# Reading the interface of a minibinder against an AbiEii/AbiGii family toxin

The starting design is an 84-residue minibinder that lies across both helices and a strand of its target, a nucleotidyl transferase AbiEii/AbiGii toxin family protein from Gammaproteobacteria.

Target sequence: MSENPKITIPVASPAGICLLKLISWLDRNIELRPKDASDFEYLIESYSKIPEIFDALYDQGYMEAQEWDEIKASTMKLANDVSEIASIETKAFLETELFNNDAKKEQFVRDMERNTHKNFTQCEELFIIFKNSFLKVG

Starting binder: SEDEASVDIRAKIFLDELMNAADLSPDVVAAFAKLSASQIKKLVDKLRESLDNWEDPDGFENFPNGDFEFKFEFDLDFDDDDDH

The binder's helix 1 rests against target L20, I23, T90 and F93. Helix 3 brings binder L51 and W54 to target I17, with charged neighbors facing target D27, R28 and K35. Helix 4 reaches target L43, S46 and I50, and a binder strand pairs with the target backbone from I7 to V11.

All structures and outcomes here come from computational prediction, so real binding may differ. Every mutation is in the binder, and each variant is built on and compared with the incumbent, the highest-ranked design up to that point.

## Helix 1 and its neighbors

The first variant combines R10→E and K71→E, and its rank is essentially unchanged. Binder R10 hydrogen-bonds to the backbone of target L26 and lies against D27 and F93. Glutamate keeps these neighbors but loses the bond and brings negative charge near target D27. At binder position 71, contact with target T8 survives while that with P10 goes. Nothing is carried forward.

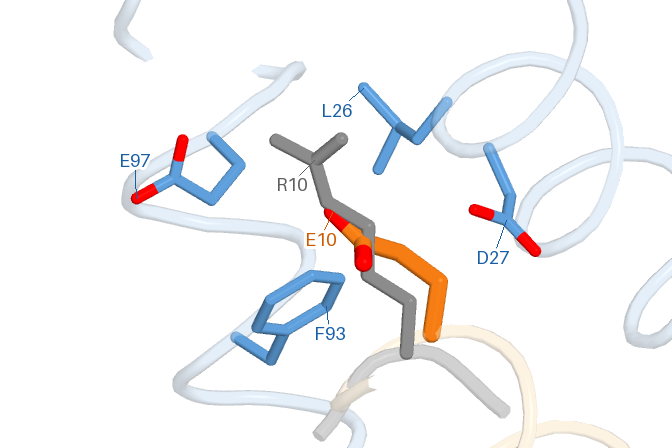
R10→E beside target L26, D27, F93 and E97, with the old side chain in gray, the new one in orange and target residues in blue. Throughout, dashed lines are the polar contacts of just the one model drawn; only those that persist from model to model count as bonds in the text.

For F14→M, the predicted effect is negative. Binder F14 covers target L20 and I23, whereas methionine leaves L20 and touches I23 and S24. A broad ring probably fills this nonpolar patch better than a thin, flexible chain, and phenylalanine stays.

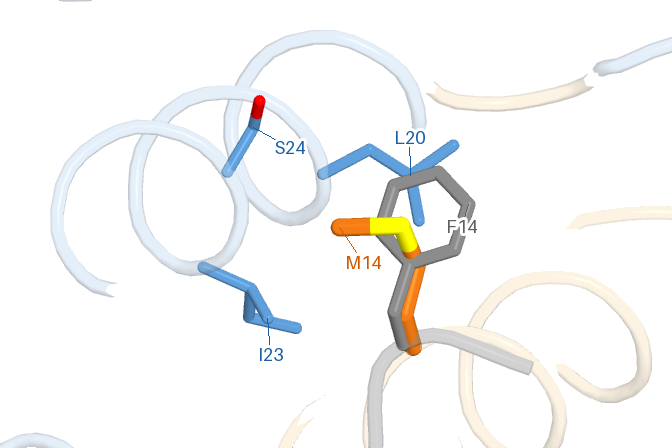
F14→M with target L20, I23 and S24.

A variant with L18→F and L51→N also ranks lower. Binder F18 retains the leucine's contacts with target I9 and L20 and adds V11. Binder N51 gains a hydrogen bond to target S24 but gives up the leucine's contacts with I17 and L20. That loss of nonpolar packing is a plausible cost, though the pair cannot be separated.

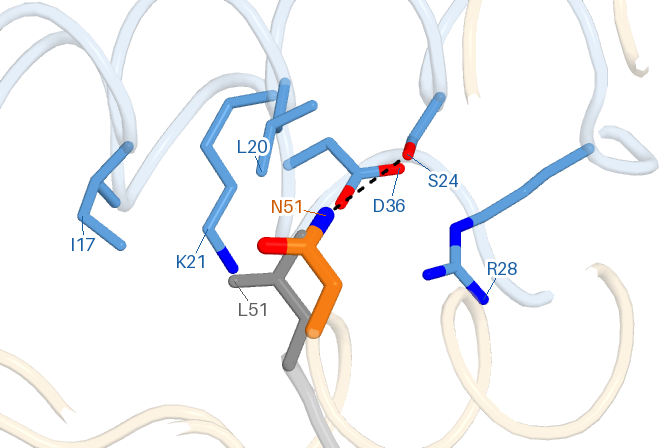
L51→N among target I17, L20, K21 and S24.

Combining E17→K with E69→L has a strongly negative predicted effect. In the incumbent, binder E17 sits against target L19 and I23 and hydrogen-bonds to T90 and to both the side chain and backbone of S87. Binder E69 simply touches target P10. The variant cannot be placed on the target with confidence, leaving no new contacts to read. Lysine is the likelier culprit, since its side chain cannot accept hydrogen bonds as glutamate does.

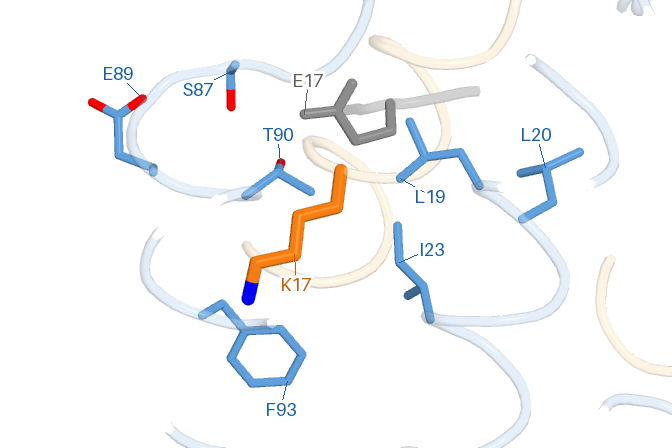
E17→K near target L19, I23, S87 and T90.

## Helices 3 and 4 and the strand

With K41→R, P64→L and F70→L together, the design ranks higher. Binder positions 41 and 64 previously have no lasting contact with the target. Now R41 forms a salt bridge with target D27, and L64 leans on target K49. Binder L70 still touches target I17, although the backbone bond from this position to V11 is lost. The wider reach may explain the gain, but no single mutation can claim it. All three enter the incumbent.

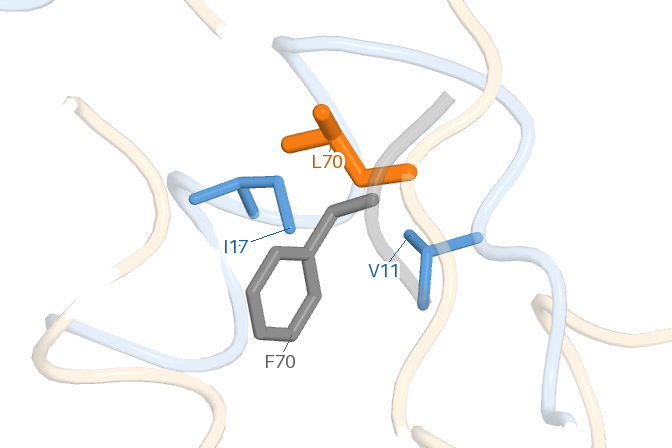
F70→L next to target V11 and I17.

The next variant, F60→A with D75→E and D77→E, makes no appreciable difference. Binder F60 rests on target Y42, while alanine only grazes Y42 and S46. The longer binder E75 hydrogen-bonds to target N4, and position 77 loses its faint contact with target P5. These changes may be minor or may cancel out, and none is kept.

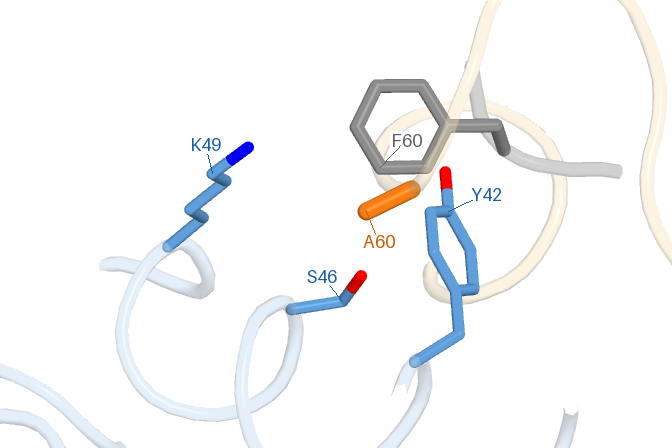
F60→A facing target Y42, S46 and K49.

The predicted effect of E55→F is positive. Binder E55 forms a salt bridge with target K35 but also sits near the negatively charged D39. Phenylalanine instead nestles among target I17, K21, D39, Y42 and L43, while its binder neighbor W54 loses contact with L43 and a hydrogen bond to D39. Burying a ring and removing a repulsion apparently outweigh the lost bonds. F55 joins the incumbent.

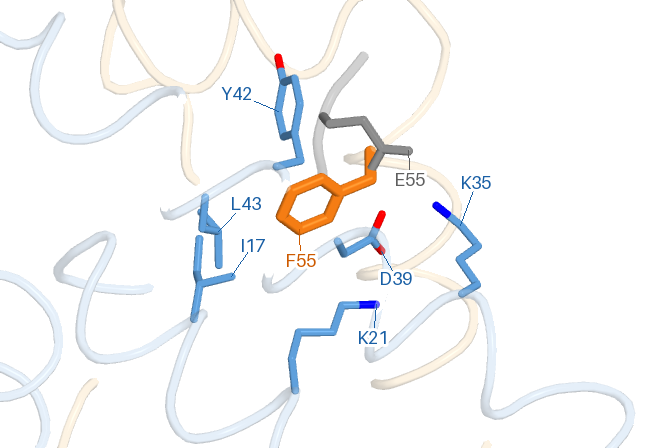
E55→F among target I17, K21, K35, D39, Y42 and L43.

E69→I leaves the ranking about where it is. Binder E69 now lies against target T8, and isoleucine trades that for a glancing contact with P10. The position seems to ask little of its side chain, which also adds to the suspicion of lysine in the earlier E17→K, E69→L pair. Glutamate remains.

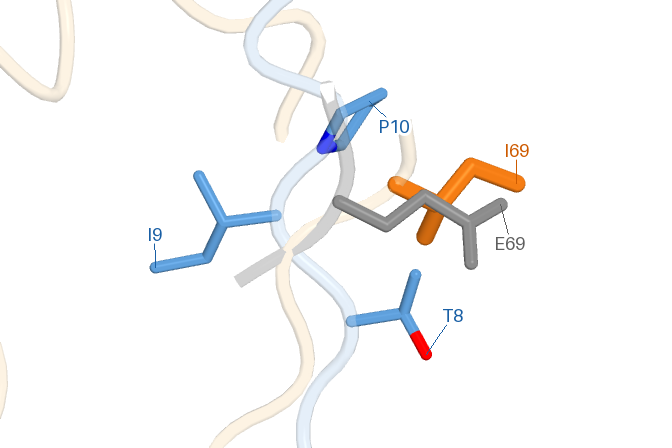
E69→I alongside target T8, I9 and P10.

## The polar contacts of helices 1 and 3

Pairing E17→Q with S36→N lowers the rank. Binder Q17 preserves the hydrogen bonds to target S87 and T90 and adds one to the backbone of I85. Binder position 36 stays clear of the target with either residue. The contacts alone do not explain the drop.

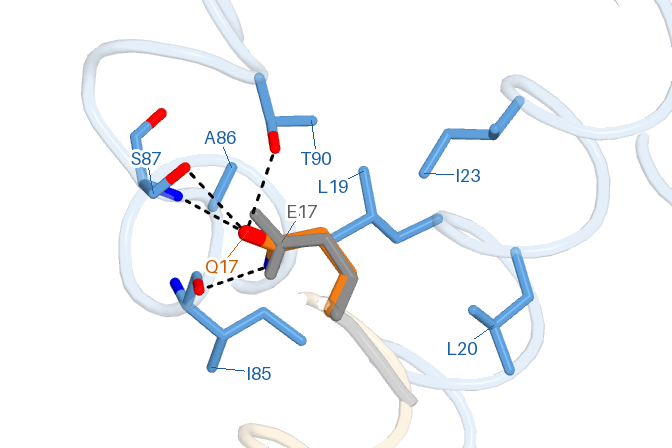
E17→Q with target L19, I23, I85, S87 and T90.

For R48→I, the predicted effect is neutral. Binder R48 hydrogen-bonds to target S24 and forms a salt bridge with D27, but it also sits near the positively charged target R28. Isoleucine keeps only simple packing against S24 and R28. Losing attraction and repulsion together may roughly balance, and the incumbent retains arginine.

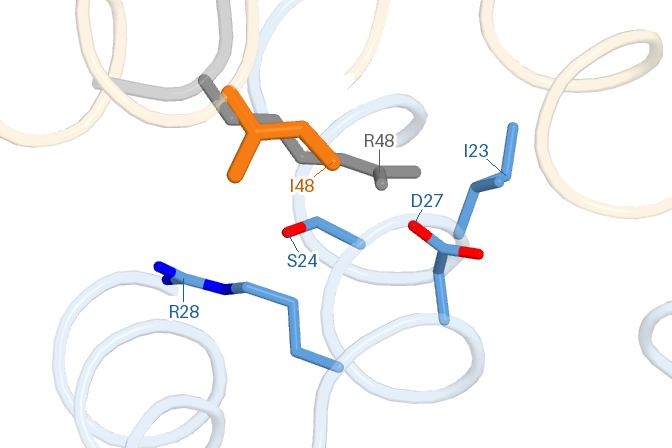
R48→I beside target S24, D27 and R28.

A variant carrying E17→K, L51→G and L76→V ranks far lower. It removes binder E17 from target S87 and T90, strips the side chain that covers target I17, L20 and K21, and shortens the leucine touching target P5. Again the prediction finds no reliable placement. Lysine at binder position 17 is common to both such results, but glycine could also contribute by loosening helix 3.

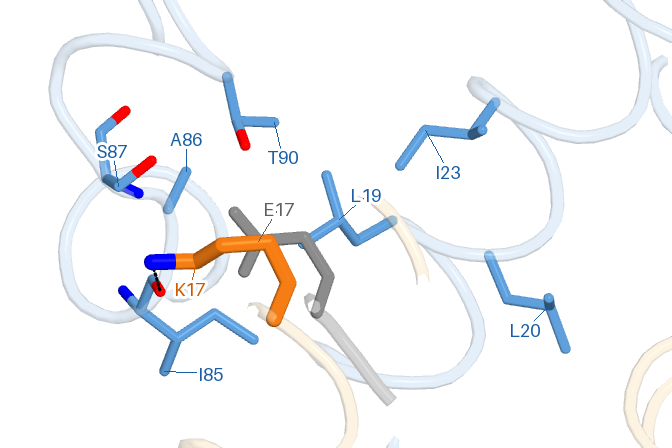
E17→K amid target L19, I23, S87 and T90.

E17→Q on its own has a negative predicted effect, so the earlier S36→N is not needed to produce a drop. Glutamine reproduces the contacts with target L19, I23, S87 and T90, yet it is uncharged. A carboxylate generally accepts stronger hydrogen bonds than an amide, so this site probably prefers a charged acceptor. That inference fits the lysine variants too, and binder E17 stays.

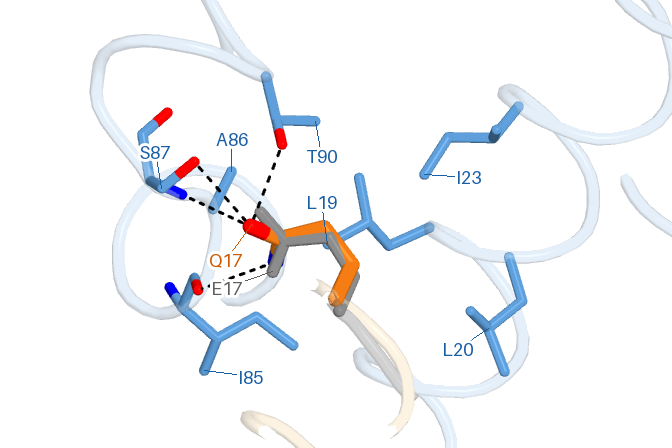
E17→Q surrounded by target L19, I23, S87 and T90.

## Around the helical contacts

A21→M ranks level with the incumbent. Binder A21 makes a backbone hydrogen bond with target A12, which methionine exchanges for side-chain contact with G16 and L20. Binder N20 also loses its bond to the backbone of target I85. The added packing seems only to offset these losses, and it is not adopted.

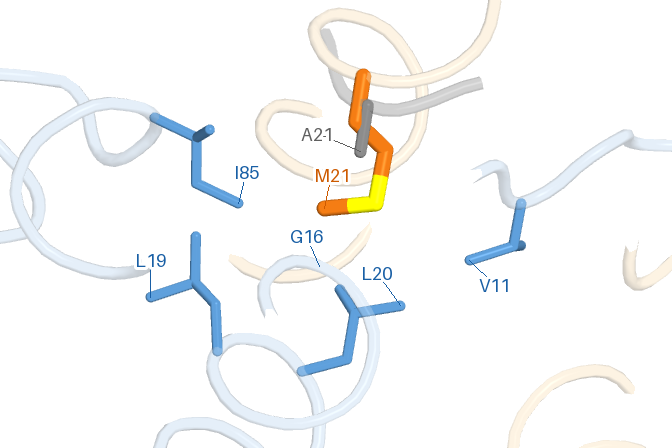
A21→M near target G16, L19, L20 and I85.

Together, I13→N and L64→M have little predicted effect. Binder I13 touches target I23 and F93, while asparagine keeps I23, leaves F93 and hydrogen-bonds to T90. Binder M64 lies more fully against target K49 than the leucine does. A polar side chain may be tolerable at position 13 because it finds a partner. The incumbent is unchanged.

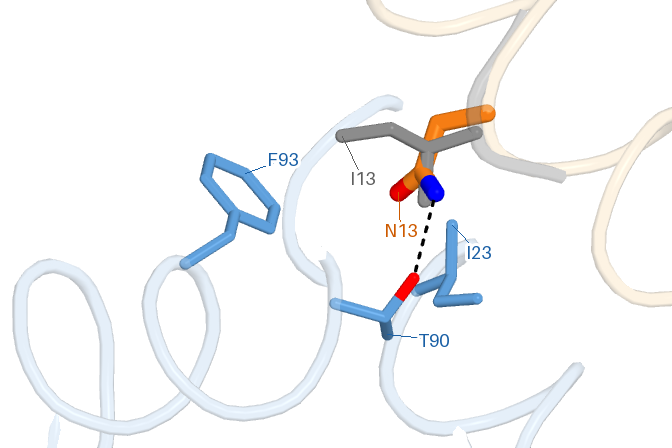
I13→N with target I23, T90 and F93.

The combination of A22→F, L24→W and D52→Y ranks much lower. Binder F22 gains contact with target I9 and V11, and binder W24 touches I9 as the leucine does. Binder D52 forms salt bridges with target K21 and R28, despite the nearby acidic D36 and D39. Tyrosine forfeits those bridges and lies against target R28, L32 and K35, while binder L51 loses touch with target I17. Lost charge pairing and crowding by three new rings are both possible causes.

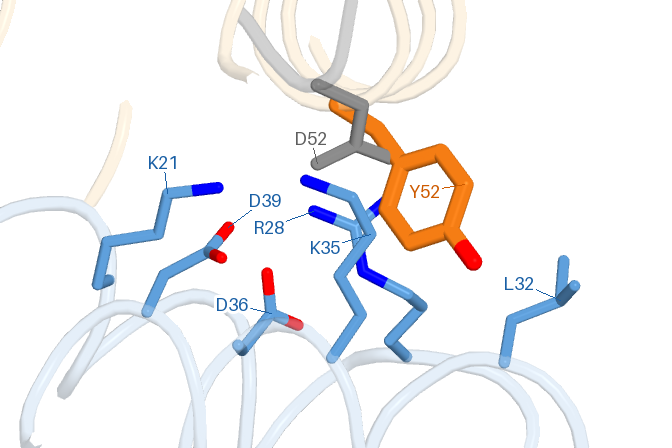
D52→Y among target K21, R28, L32, K35, D36 and D39.

## Helix 4, the strand and helix 3

With L47→A and F63→M, the predicted effect is positive. Binder L47 only brushes target I9, and alanine loses even that. Binder M63 keeps the phenylalanine's contacts with target L43, S46 and I50 but lets go of P14. Elsewhere, a backbone hydrogen bond appears between binder D23 and target P10. Slimmer side chains may let the binder settle more comfortably, though the contacts give no clear explanation. Both mutations pass into the incumbent.

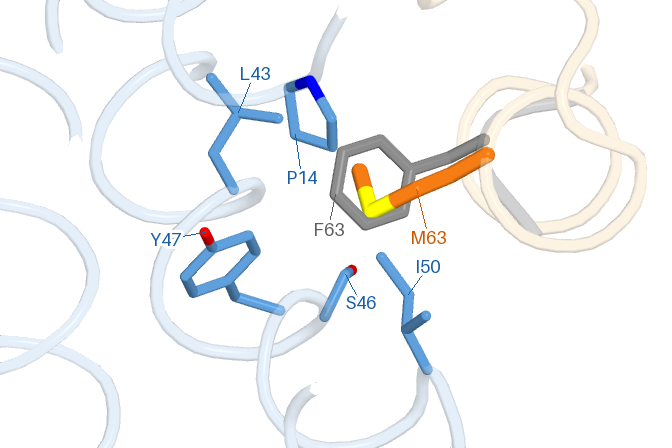
F63→M against target P14, L43, S46 and I50.

A variant with D56→L, F72→M and L76→I holds about the same rank. Binder position 56 loses its salt bridge with target K35, and position 76 loses contact with target I7. Binder M72 gives up side-chain packing against target I7 but keeps its backbone bond to that residue and its contact with I9. The surviving backbone pairing may be why the strand tolerates this. None of the three is retained.

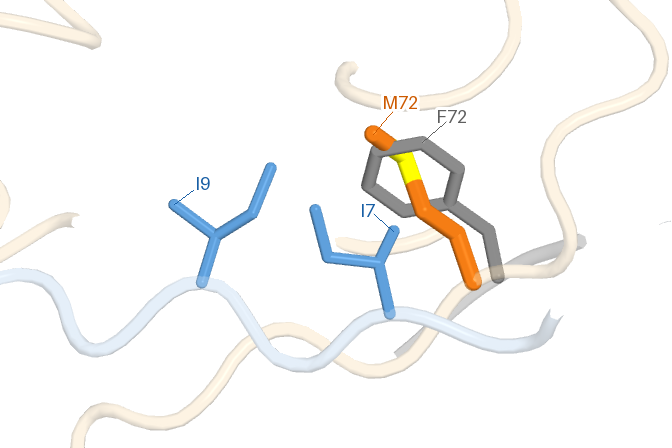
F72→M beside target I7 and I9.

R48→Y likewise produces no clear change in rank. Tyrosine lies against target S24, D27 and R28 as arginine does. It replaces the salt bridge to D27 with a hydrogen bond, loses the bond to S24 and removes the repulsion with R28. Taken with the isoleucine variant, this suggests that binder position 48 does not need a charge. Arginine stays.

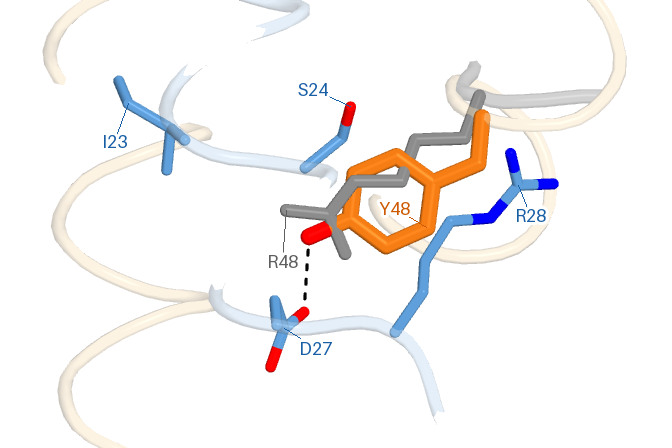
R48→Y with target S24, D27 and R28.

## The whole interface

The best design overall carries K41→R, L47→A, E55→F, F63→M, P64→L and F70→L. It ranks far higher than the start, and its predicted interface is confident. Its strand has shifted register by two residues, so binder F68, L70, F72 and F74 now pair with the backbone of target V11, I9, I7 and P5.

Final binder: SEDEASVDIRAKIFLDELMNAADLSPDVVAAFAKLSASQIRKLVDKARESLDNWFDPDGFENMLNGDFELKFEFDLDFDDDDDH

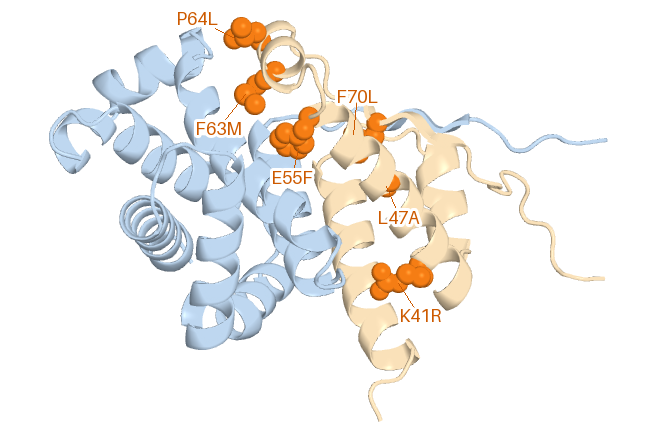
The final complex, with the target in pale blue, the binder in pale orange and side chains that differ from the start as orange spheres.

The predictions favor glutamate at binder position 17, accepting hydrogen bonds from target S87 and T90. They also favor aromatic rings at binder position 14, over target L20 and I23, and at 55, among target I17, Y42 and L43. Single mutations support each of these choices.

With less certainty, because the evidence comes from combined mutations, they favor leucine at binder position 51 against target I17 and L20, and aspartate at 52 between target K21 and R28. The same caution applies to binder R41 near target D27, the small A47, the nonpolar M63 and L64 along helix 4, and L70 in the strand. Binder positions 21, 48 and 69 appear permissive.

The changes to avoid, according to the predictions, are neutralizing or reversing the charge at binder position 17, thinning the ring at 14, making 51 polar or tiny, and placing large rings at 22, 24 and 52 together.